The starting design is an antibody Fv against the Pseudomonas pilus assembly protein PilZ. It sits with both chains gathered around a target loop, while its outer CDRs reach onto the neighbouring strands. Every structure and binding outcome here is a computational prediction, not a measurement.

Target sequence: MSATSVNSPAQLDYGLDTPTGRITRSAECRIGLEQVENDPFCFAIRVPAPLPEDLEQARTLVLRVEGRRLQGTVRHSERLEDDSLRLVVEPD

Starting design: VH: QVQLVQSGAEVKKPGSSVKVSCKASGGTFSDFILHWVRQAPGQGLEYLGYIFLFFDSDNYNEKFKGRVTITADKSTSTAYMELSSLRSEDTAVYYCARNLGEFLPHVLDYWGQGTMVTVSS VL: DVVMTQSPLSLPVTLGQPASISCRSSQSLVGASGKSNLYWFQQRPGQSPRRLIYKASNRDSGVPDRFSGSGSGTDFTLKISRVEAEDVGVYYCMQATQGPITFGQGTKLEIK

The predicted pose of the binder on its target:
């Protein structure tokens, strides 16, 4: 298995719900791209700590990494033992 | 413009193997998920499996009980599907197909022309 | 495996009249976005399949607007508002929610 970059510079635009409506936040951070085992219909990203503000509440995500634009809906996210966050994203 | 061009028709004997190629042009091959689907004469579509090139990982429909192997050669932008222990019911047109777009987004939106594999004694 | 069931399996239609094809899945196809991971393909005689509709209701580029998809969850419909001679072929629904990918049996559309 060829691992792509373990950590690549990326731009994240992520949407979340607030009491006053839906908002979008933007962040620049390093990310890793991961497959979801036996599932070609989604991908995962791993974001190392410290996390961008409110990223755990993200419902939608636009990711720009290595010249690519990936857009989708967050199925779920999980804080890992090293305080990184893994988001499983279903592409739109 | 992306194209998927498959190898030519084959006639095989029962018990042998066949390896069908699918050469991609256009796009970034390493971003593709390449799927294999077959269609027996007069029948519907049956899914075989995929290779996810970005992660160099492959997965197979359990129905084929380990008879299918999907590989790729990034240097030639070519994917391969090998089916072993051929039986007469494996007679079918075999298609490769891909997800088009950046990374993952459009499932099976482009198909190769198909490769007829005939298994007979 | 998710079972995909189409009806009718044979669909003779008079030119210029509407056509409707039903597809039902054994499990919900609703994805994270609330859209259903249901796709429609057309296979003209002697040709490879061509995707018409993605995510239940979105037409692919170059697909005539007389084709439309609807439905959500487990019950889906492909409609052709006015059938033309070039629409002859077999239509398949497909789910891409859960591996393995599975197809309906196909609906053969023909001009009577």
């Amino acid at each position: 298995m060829s691992a792509t970059s373990v950590n690549s510079p990326a731009q994240l635009d992520y949407g979340l719900d607030t009491p006053t409506g839906r908002i979008t936040r933007s962040a620049e951070c390093r990310i890793g791209l991961e497959q979801v085992e036996n599932d070609p219909f989604c991908f995962a990203i791993r974001v190392p700590a410290p996390l961008p503000e409110d990223l755990e509440q993200a419902r939608t995500l636009v990711l720009r990494v290595e010249g690519r634009r990936l857009q989708g809906t967050v199925r779920h996210s999980e804080r890992l033992e090293d305080d990184s966050l893994r988001l499983v994203v279903e592409p739109d | 413009q992306v194209q998927l061009v498959q190898s030519g028709a084959e006639v095989k004997k029962p018990g042998s193997s066949v390896k069908v190629s699918c050469k991609a042009s256009g796009g970034t091959f390493s971003d593709f998920i390449l799927h294999w689907v077959r269609q027996a004469p007069g029948q519907g579509l049956e899914y075989l499996g995929y290779i996810f090139l970005f992660f160099d990982s492959d997965n197979y429909n359990e129905k084929f009980k380990g008879r299918v192997t999907i590989t790729a050669d990034k240097s030639t932008s070519t994917a391969y599907m090998e089916l072993s222990s051929l039986r007469s019911e494996d007679t079918a047109v075999y298609y490769c197909a891909r997800n088009l777009g950046e990374f993952l987004p459009h499932v099976l939106d482009y198909w190769g022309q198909g490769t007829m594999v005939t298994v007979s004694s | 495996d998710v079972v995909m069931t189409q009806s009718p399996l044979s669909l003779p239609v008079t030119l210029g009249q509407p056509a409707s094809i039903s597809c039902r899945s054994s499990q919900s196809l609703v994805g994270a976005s609330g859209k259903s991971n249901l796709y429609w393909f057309q296979q003209r005689p002697g040709q490879s399949p061509r995707r018409l509709i993605y995510k239940a209701s979105n037409r692919d580029s170059g697909v005539p607007d007389r084709f439309s998809g609807s439905g959500s969850g487990t019950d889906f419909t492909l409609k052709i508002s006015r059938v033309e001679a070039e629409d002859v072929g077999v239509y398949y629904c497909m789910q891409a929610t859960q591996g393995p990918i599975t197809f309906g049996q196909g609906t053969k559309l023909e001009i009577k």

Numbering runs sequentially along each chain. At the centre, heavy-chain I33 and Y50 rest on target P40, while heavy-chain V107 and light-chain A96 and I101 surround target F41. Heavy-chain F54 and F55 cover target L33, and heavy-chain S57 and N59 hydrogen-bond to target Q35 and N38. Salt bridges join heavy-chain D31 to target R68 and light-chain K55 to target E90. Each step is compared with the reference, meaning the best design so far, and its substitutions carry forward only if it becomes the new reference.

Step 1 is heavy-chain T28->Y/light-chain A32->R. T28 has no stable contact, whereas A32 lies against target T73, R75 and E90, with a backbone hydrogen bond to E90. Predicted affinity falls sharply. The model cannot place this variant with confidence, so there are no new contacts to read, but a long, positive arginine beside target R75 is a plausible problem.

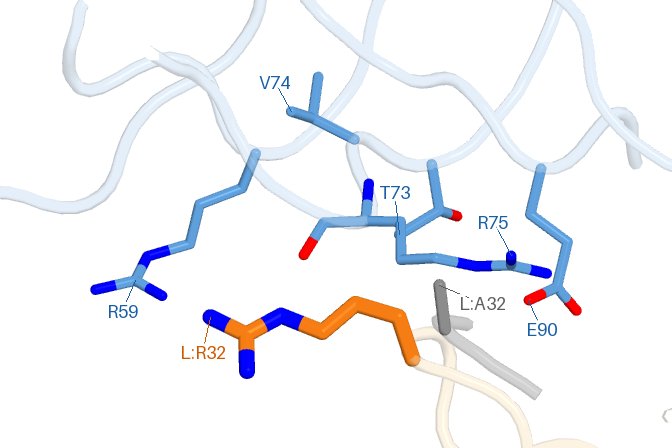
Light-chain A32->R near target T73, R75 and E90, with the old side chain gray, the new one orange and target residues blue. These views use one predicted model apiece and draw its polar contacts as dashes; the text follows the consensus of the predictions, so the two can differ.

Step 2 makes heavy-chain F54->D/E102->G. F54 covers target L33, and E102 only grazes target R68, R69 and L70. The modelled interface deteriorates badly. D54 holds no contact, G102 skims R69 and L70, and heavy-chain F55 loses target Q35. Putting a carboxylate where a ring covered a leucine probably hurts, and glycine may also loosen CDR-H3.

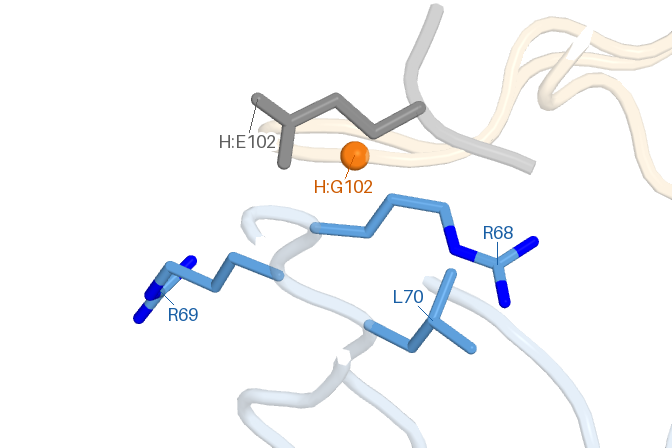
Heavy-chain E102->G beside target R68, R69 and L70.

In step 3, light-chain S33->V/A96->K replaces a serine touching target T73 and an alanine touching target F41. By the model, this variant is far less likely to bind. No reliable pose emerges. Burying a lysine charge against F41 looks costly, though the valine could share the blame.

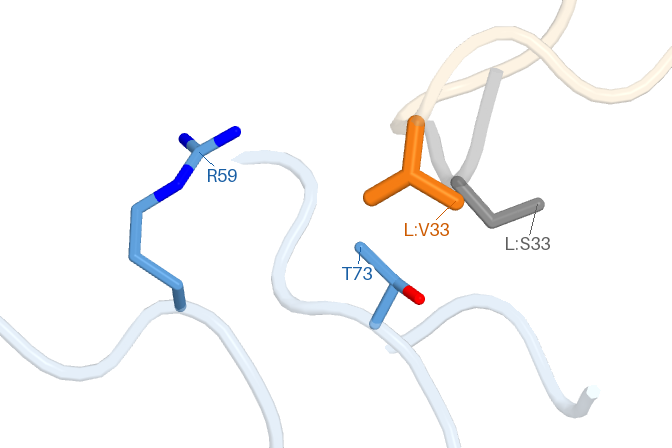
Light-chain S33->V, overlaid on the reference pose, with target R59 and T73.

Step 4 brings heavy-chain N99->H/F103->S. N99 makes no consistent contact, and F103 leans on target F43 and L70. Predicted affinity rises, and this becomes the reference. H99 now meets both target P40 and F41, S103 just brushes target D92, and light-chain K55 loses its salt bridge. A ring against the central loop may well outweigh those losses, but neither substitution is tested alone.

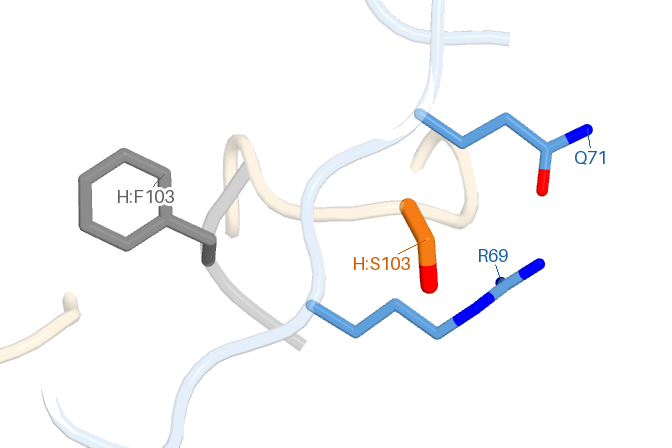
Heavy-chain F103->S near target R69 and Q71, with the earlier binder overlaid on the variant's pose.

Step 5 tries heavy-chain Y50->L/H99->M. Both old rings touch target P40, and H99 also touches F41. The result is a large fall in predicted affinity. L50 still reaches P40, but M99 keeps only F41. Despite small gains elsewhere, heavy-chain N59 loses its hydrogen bond to target N38, and heavy-chain E102 comes off target L70. Aromatic faces stack well on proline, and flexible aliphatic side chains may be poor substitutes.

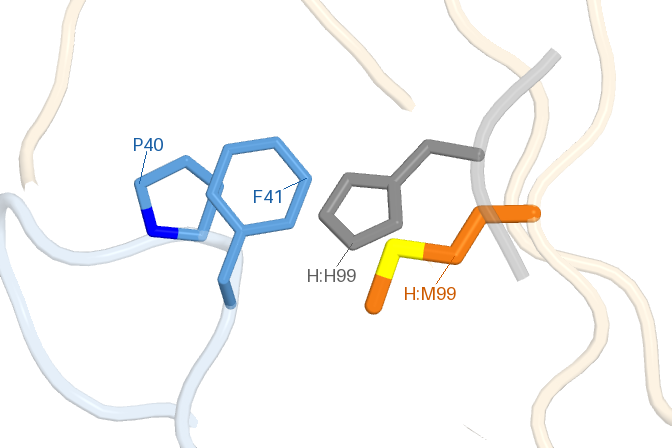
Heavy-chain H99->M with target P40 and F41.

Step 6, heavy-chain L53->T/S103->F, changes a leucine with no regular partner and the serine next to target D92. The variant is less likely to bind, by the model. T53 also finds no partner. The restored phenylalanine settles on target R69 and L70, while heavy-chain F52 and P105 lose their contacts with target P40 and D92, respectively. Bulk at 103 may shift its neighbours, although an indirect effect of T53 remains possible.

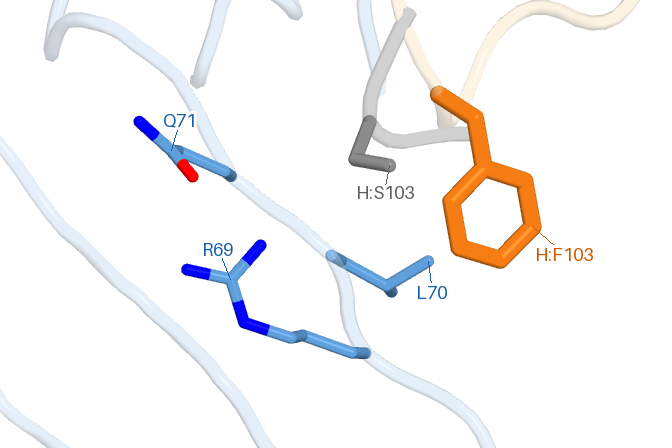
Heavy-chain S103->F beside target R69, L70 and Q71.

Step 7 combines heavy-chain S103->R/light-chain I101->W. S103 lightly touches target D92, and I101 sits against target F41. The modelled interface deteriorates severely. R103 engages nothing steadily. W101 spans target P40 and F41, but heavy-chain H99 and light-chain A96 both lose F41, which suggests that the indole displaces side chains that already fit.

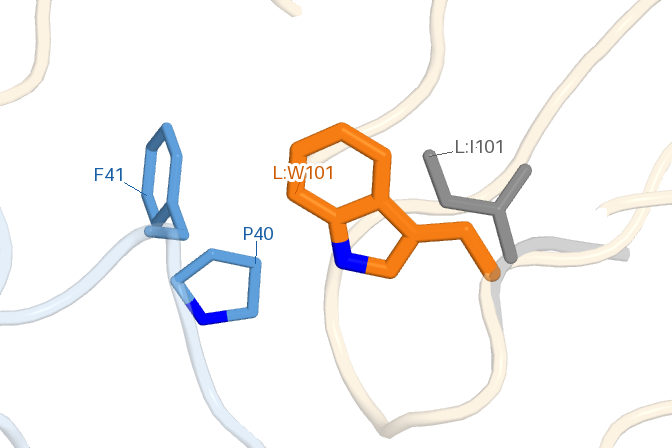
Light-chain I101->W with target P40 and F41.

Step 8 is heavy-chain F52->A/light-chain A32->Y. In the reference, F52 touches target P40, and A32 touches target T73, R75 and E90. Predicted affinity falls. A52 no longer reaches the target, Y32 merely keeps the alanine's partners, and light-chain N37 loses its hydrogen bond to E90. The likely reading is that P40 gives up a ring while the tyrosine adds little in return.

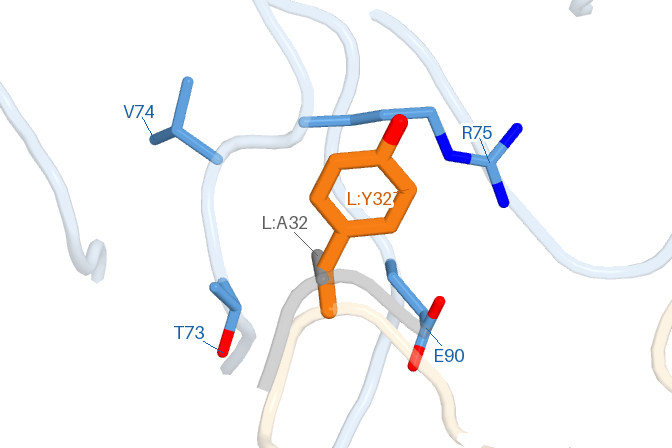
Light-chain A32->Y alongside target T73, V74, R75 and E90.

Step 9 makes heavy-chain D31->E/V107->T, where D31 pairs with target R68 and V107 now only skims target F41. The model rates this variant less likely to bind. E31 keeps the salt bridge and also lies against R68, while T107 skims F41 as before. The contacts do not explain the decline.

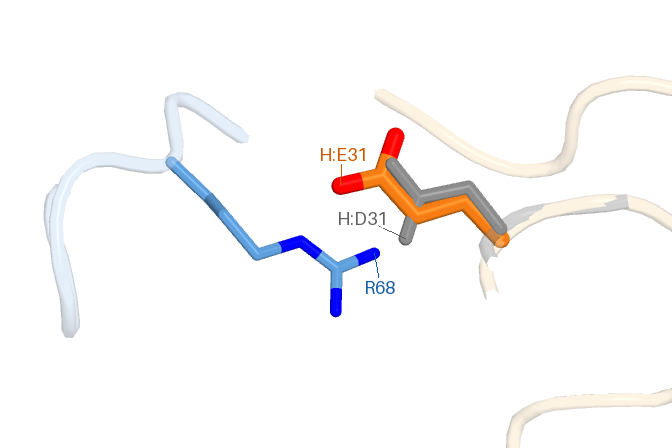
Heavy-chain D31->E with target R68.

Step 10, heavy-chain D31->N/light-chain A96->Y, alters the same partner of target R68 and the alanine against target F41. Here predicted affinity falls steeply. Neutral N31 cannot form the salt bridge and hardly touches R68. Y96 stays on F41, and heavy-chain F52 picks up target Q35. Lost charge pairing and crowding around F41 could both contribute.

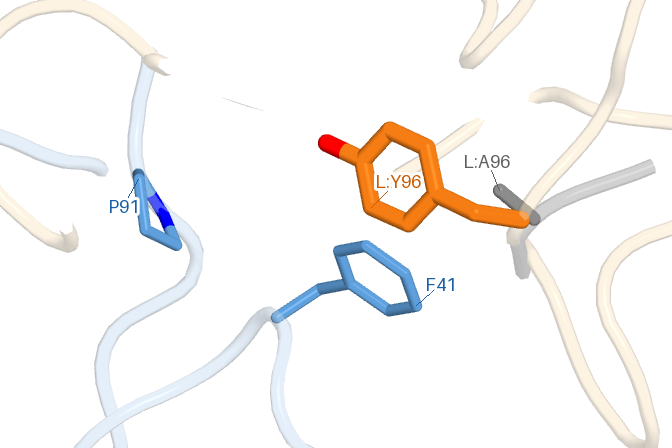
Light-chain A96->Y near target F41 and P91.

Step 11 introduces light-chain K55->N/A96->W. K55 has only glancing contact with target P91 and D92, and A96 rests on target F41. A major deterioration of the modelled interface follows. N55 is out of contact, and W96 retains F41. Heavy-chain H99 loses target P40, and heavy-chain L104 replaces P105 against target D92. The tryptophan seems to be accommodated at the expense of the surrounding packing.

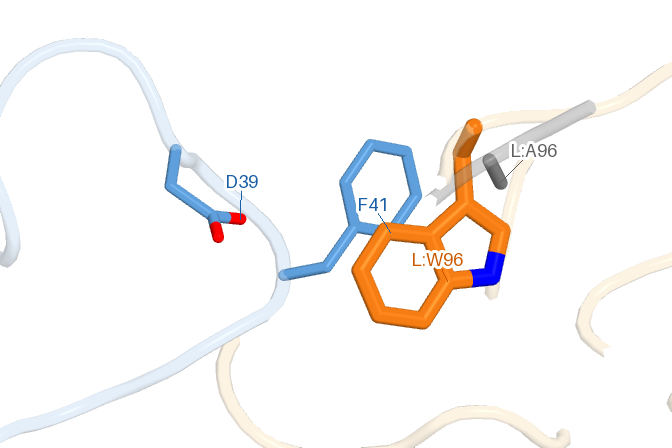
Light-chain A96->W near target D39 and F41.

In step 12, light-chain G31->H/A96->I changes a glycine at the fringe of target E90, along with the alanine on target F41. Binding becomes much less likely, by the model, and no dependable pose is found. Four larger residues at 96 have now fared poorly, which points to limited room, although each came with a second substitution.

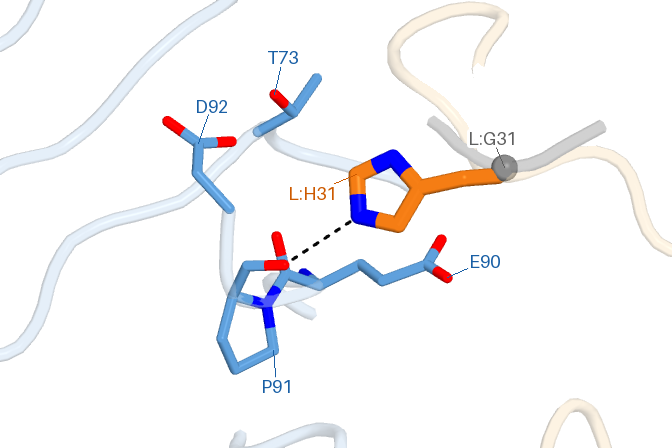
Light-chain G31->H with target T73, E90, P91 and D92.

Step 13 tries light-chain G31->D/K55->R. Both old residues touch the target only faintly, G31 at E90 and K55 at P91 and D92. Predicted affinity falls a long way. The pose is too uncertain to yield contacts. An aspartate could repel E90, but since histidine also fared badly at 31, the loop may simply need glycine's size or flexibility.

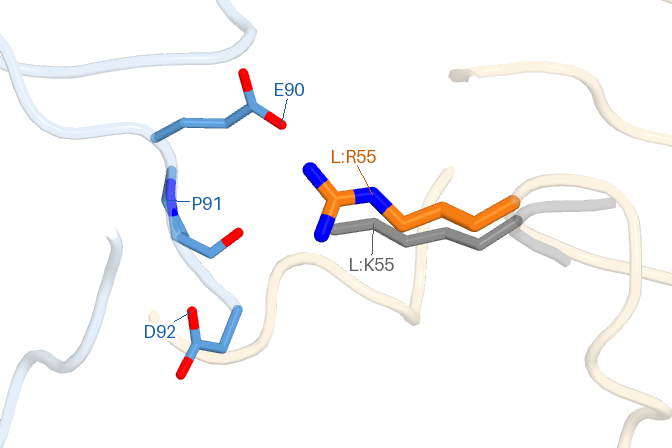
Light-chain K55->R, overlaid on the reference pose, with target E90, P91 and D92.

Step 14 is heavy-chain Y50->L/F55->W. Y50 sits on target P40, and F55 lies along target L33, E34 and Q35. The modelled interface deteriorates greatly. Both replacements keep those partners, and W55 adds target A3, so the contacts offer no clear cause. Y50->L is shared with step 5, which casts suspicion on the leucine without isolating it.

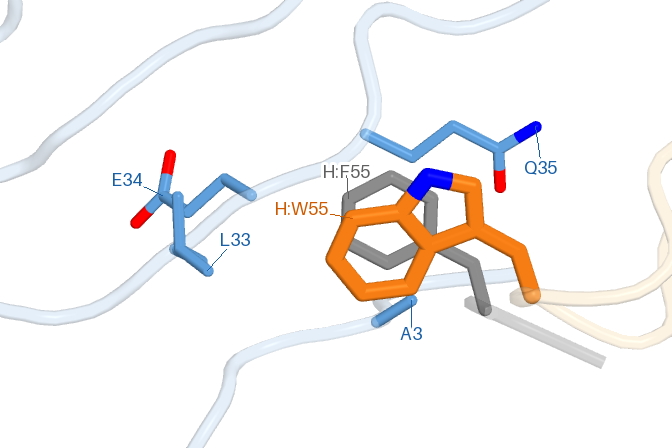
Heavy-chain F55->W with target A3, L33, E34 and Q35.

Step 15 combines heavy-chain E102->Y/light-chain G99->V. E102 rests on target L70, and G99 grazes target N38 and F41. The modelled interface improves, so both substitutions join the reference. Y102 contacts target F43 and L70, and V99 contacts P40 and F41. Heavy-chain F52 slips off P40, and light-chain A32 and N37 lose target R75 and E90, respectively. Better coverage of the hydrophobic surface probably more than compensates, though the credit cannot be divided.

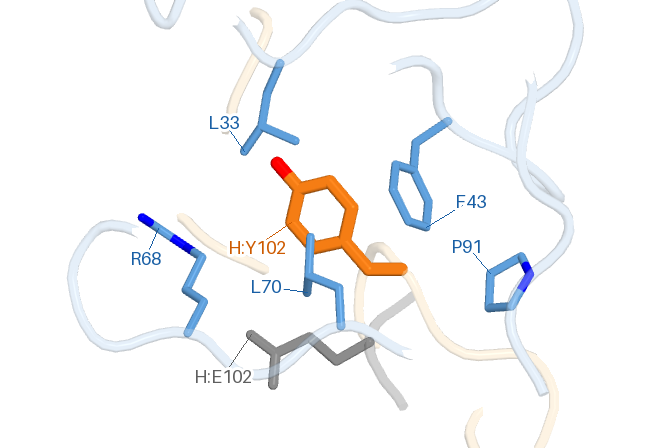
Heavy-chain E102->Y among target L33, F43, R68, L70 and P91.

Step 16 makes heavy-chain G101->F/P105->A. G101 has no lasting contact, while P105 lies against target D92. Predicted affinity rises, and both are kept. F101 meets target F43, and A105 only brushes D92. Heavy-chain Y102 trades F43 for target R68, and heavy-chain H35 and F52 close onto target P40. Ring-to-ring packing is a reasonable explanation, and removing the proline may also let CDR-H3 settle differently.

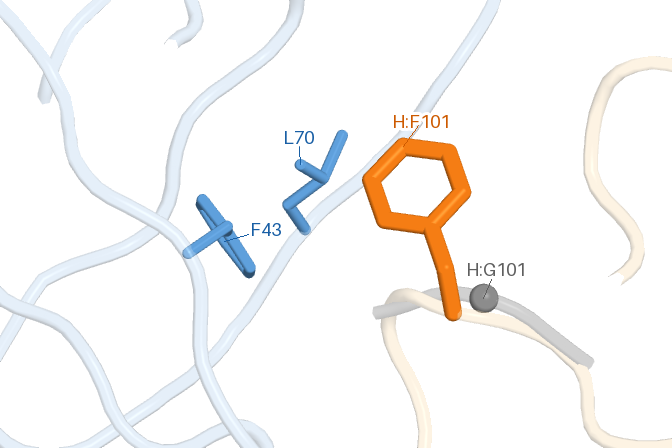
Heavy-chain G101->F with target F43 and L70.

That variant ranks highest in the series, with predicted affinity far above that of the starting design and a confidently modelled interface. It carries heavy-chain N99->H/G101->F/E102->Y/F103->S/P105->A and light-chain G99->V.

Final design: VH: QVQLVQSGAEVKKPGSSVKVSCKASGGTFSDFILHWVRQAPGQGLEYLGYIFLFFDSDNYNEKFKGRVTITADKSTSTAYMELSSLRSEDTAVYYCARHLFYSLAHVLDYWGQGTMVTVSS VL: DVVMTQSPLSLPVTLGQPASISCRSSQSLVGASGKSNLYWFQQRPGQSPRRLIYKASNRDSGVPDRFSGSGSGTDFTLKISRVEAEDVGVYYCMQATQVPITFGQGTKLEIK

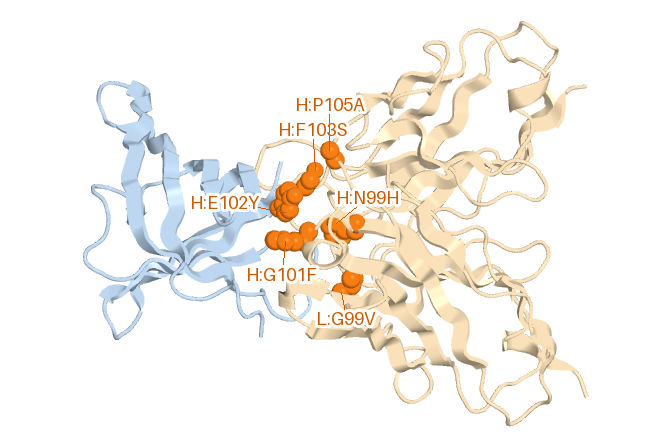
The whole final complex, with the target pale blue, the binder pale orange and the side chains that differ from the start as orange spheres.

For this target, the predictions favor a close, largely hydrophobic fit around P40 and F41. The heavy chain supplies I33 and rings at 35, 50, 52 and 99, while the light chain supplies modest aliphatic residues: A96, V99 and I101. Nearby hydrophobic patches suit aromatics, with heavy-chain F54 and F55 on target L33, F101 on target F43 and Y102 on target L70. Heavy-chain L104 links target F41 to E90 and P91 and forms a backbone hydrogen bond with D92.

At the rim, the predictions favor keeping heavy-chain D31 opposite target R68, the hydrogen bonds from heavy-chain S57 and N59, and small residues at light-chain 31 and 32 and heavy-chain 103. They disfavor extra bulk at light-chain 96 or 101, charges against the hydrophobic patches, and removing rings from around target P40. Because all substitutions came in pairs, each single-position preference remains an inference.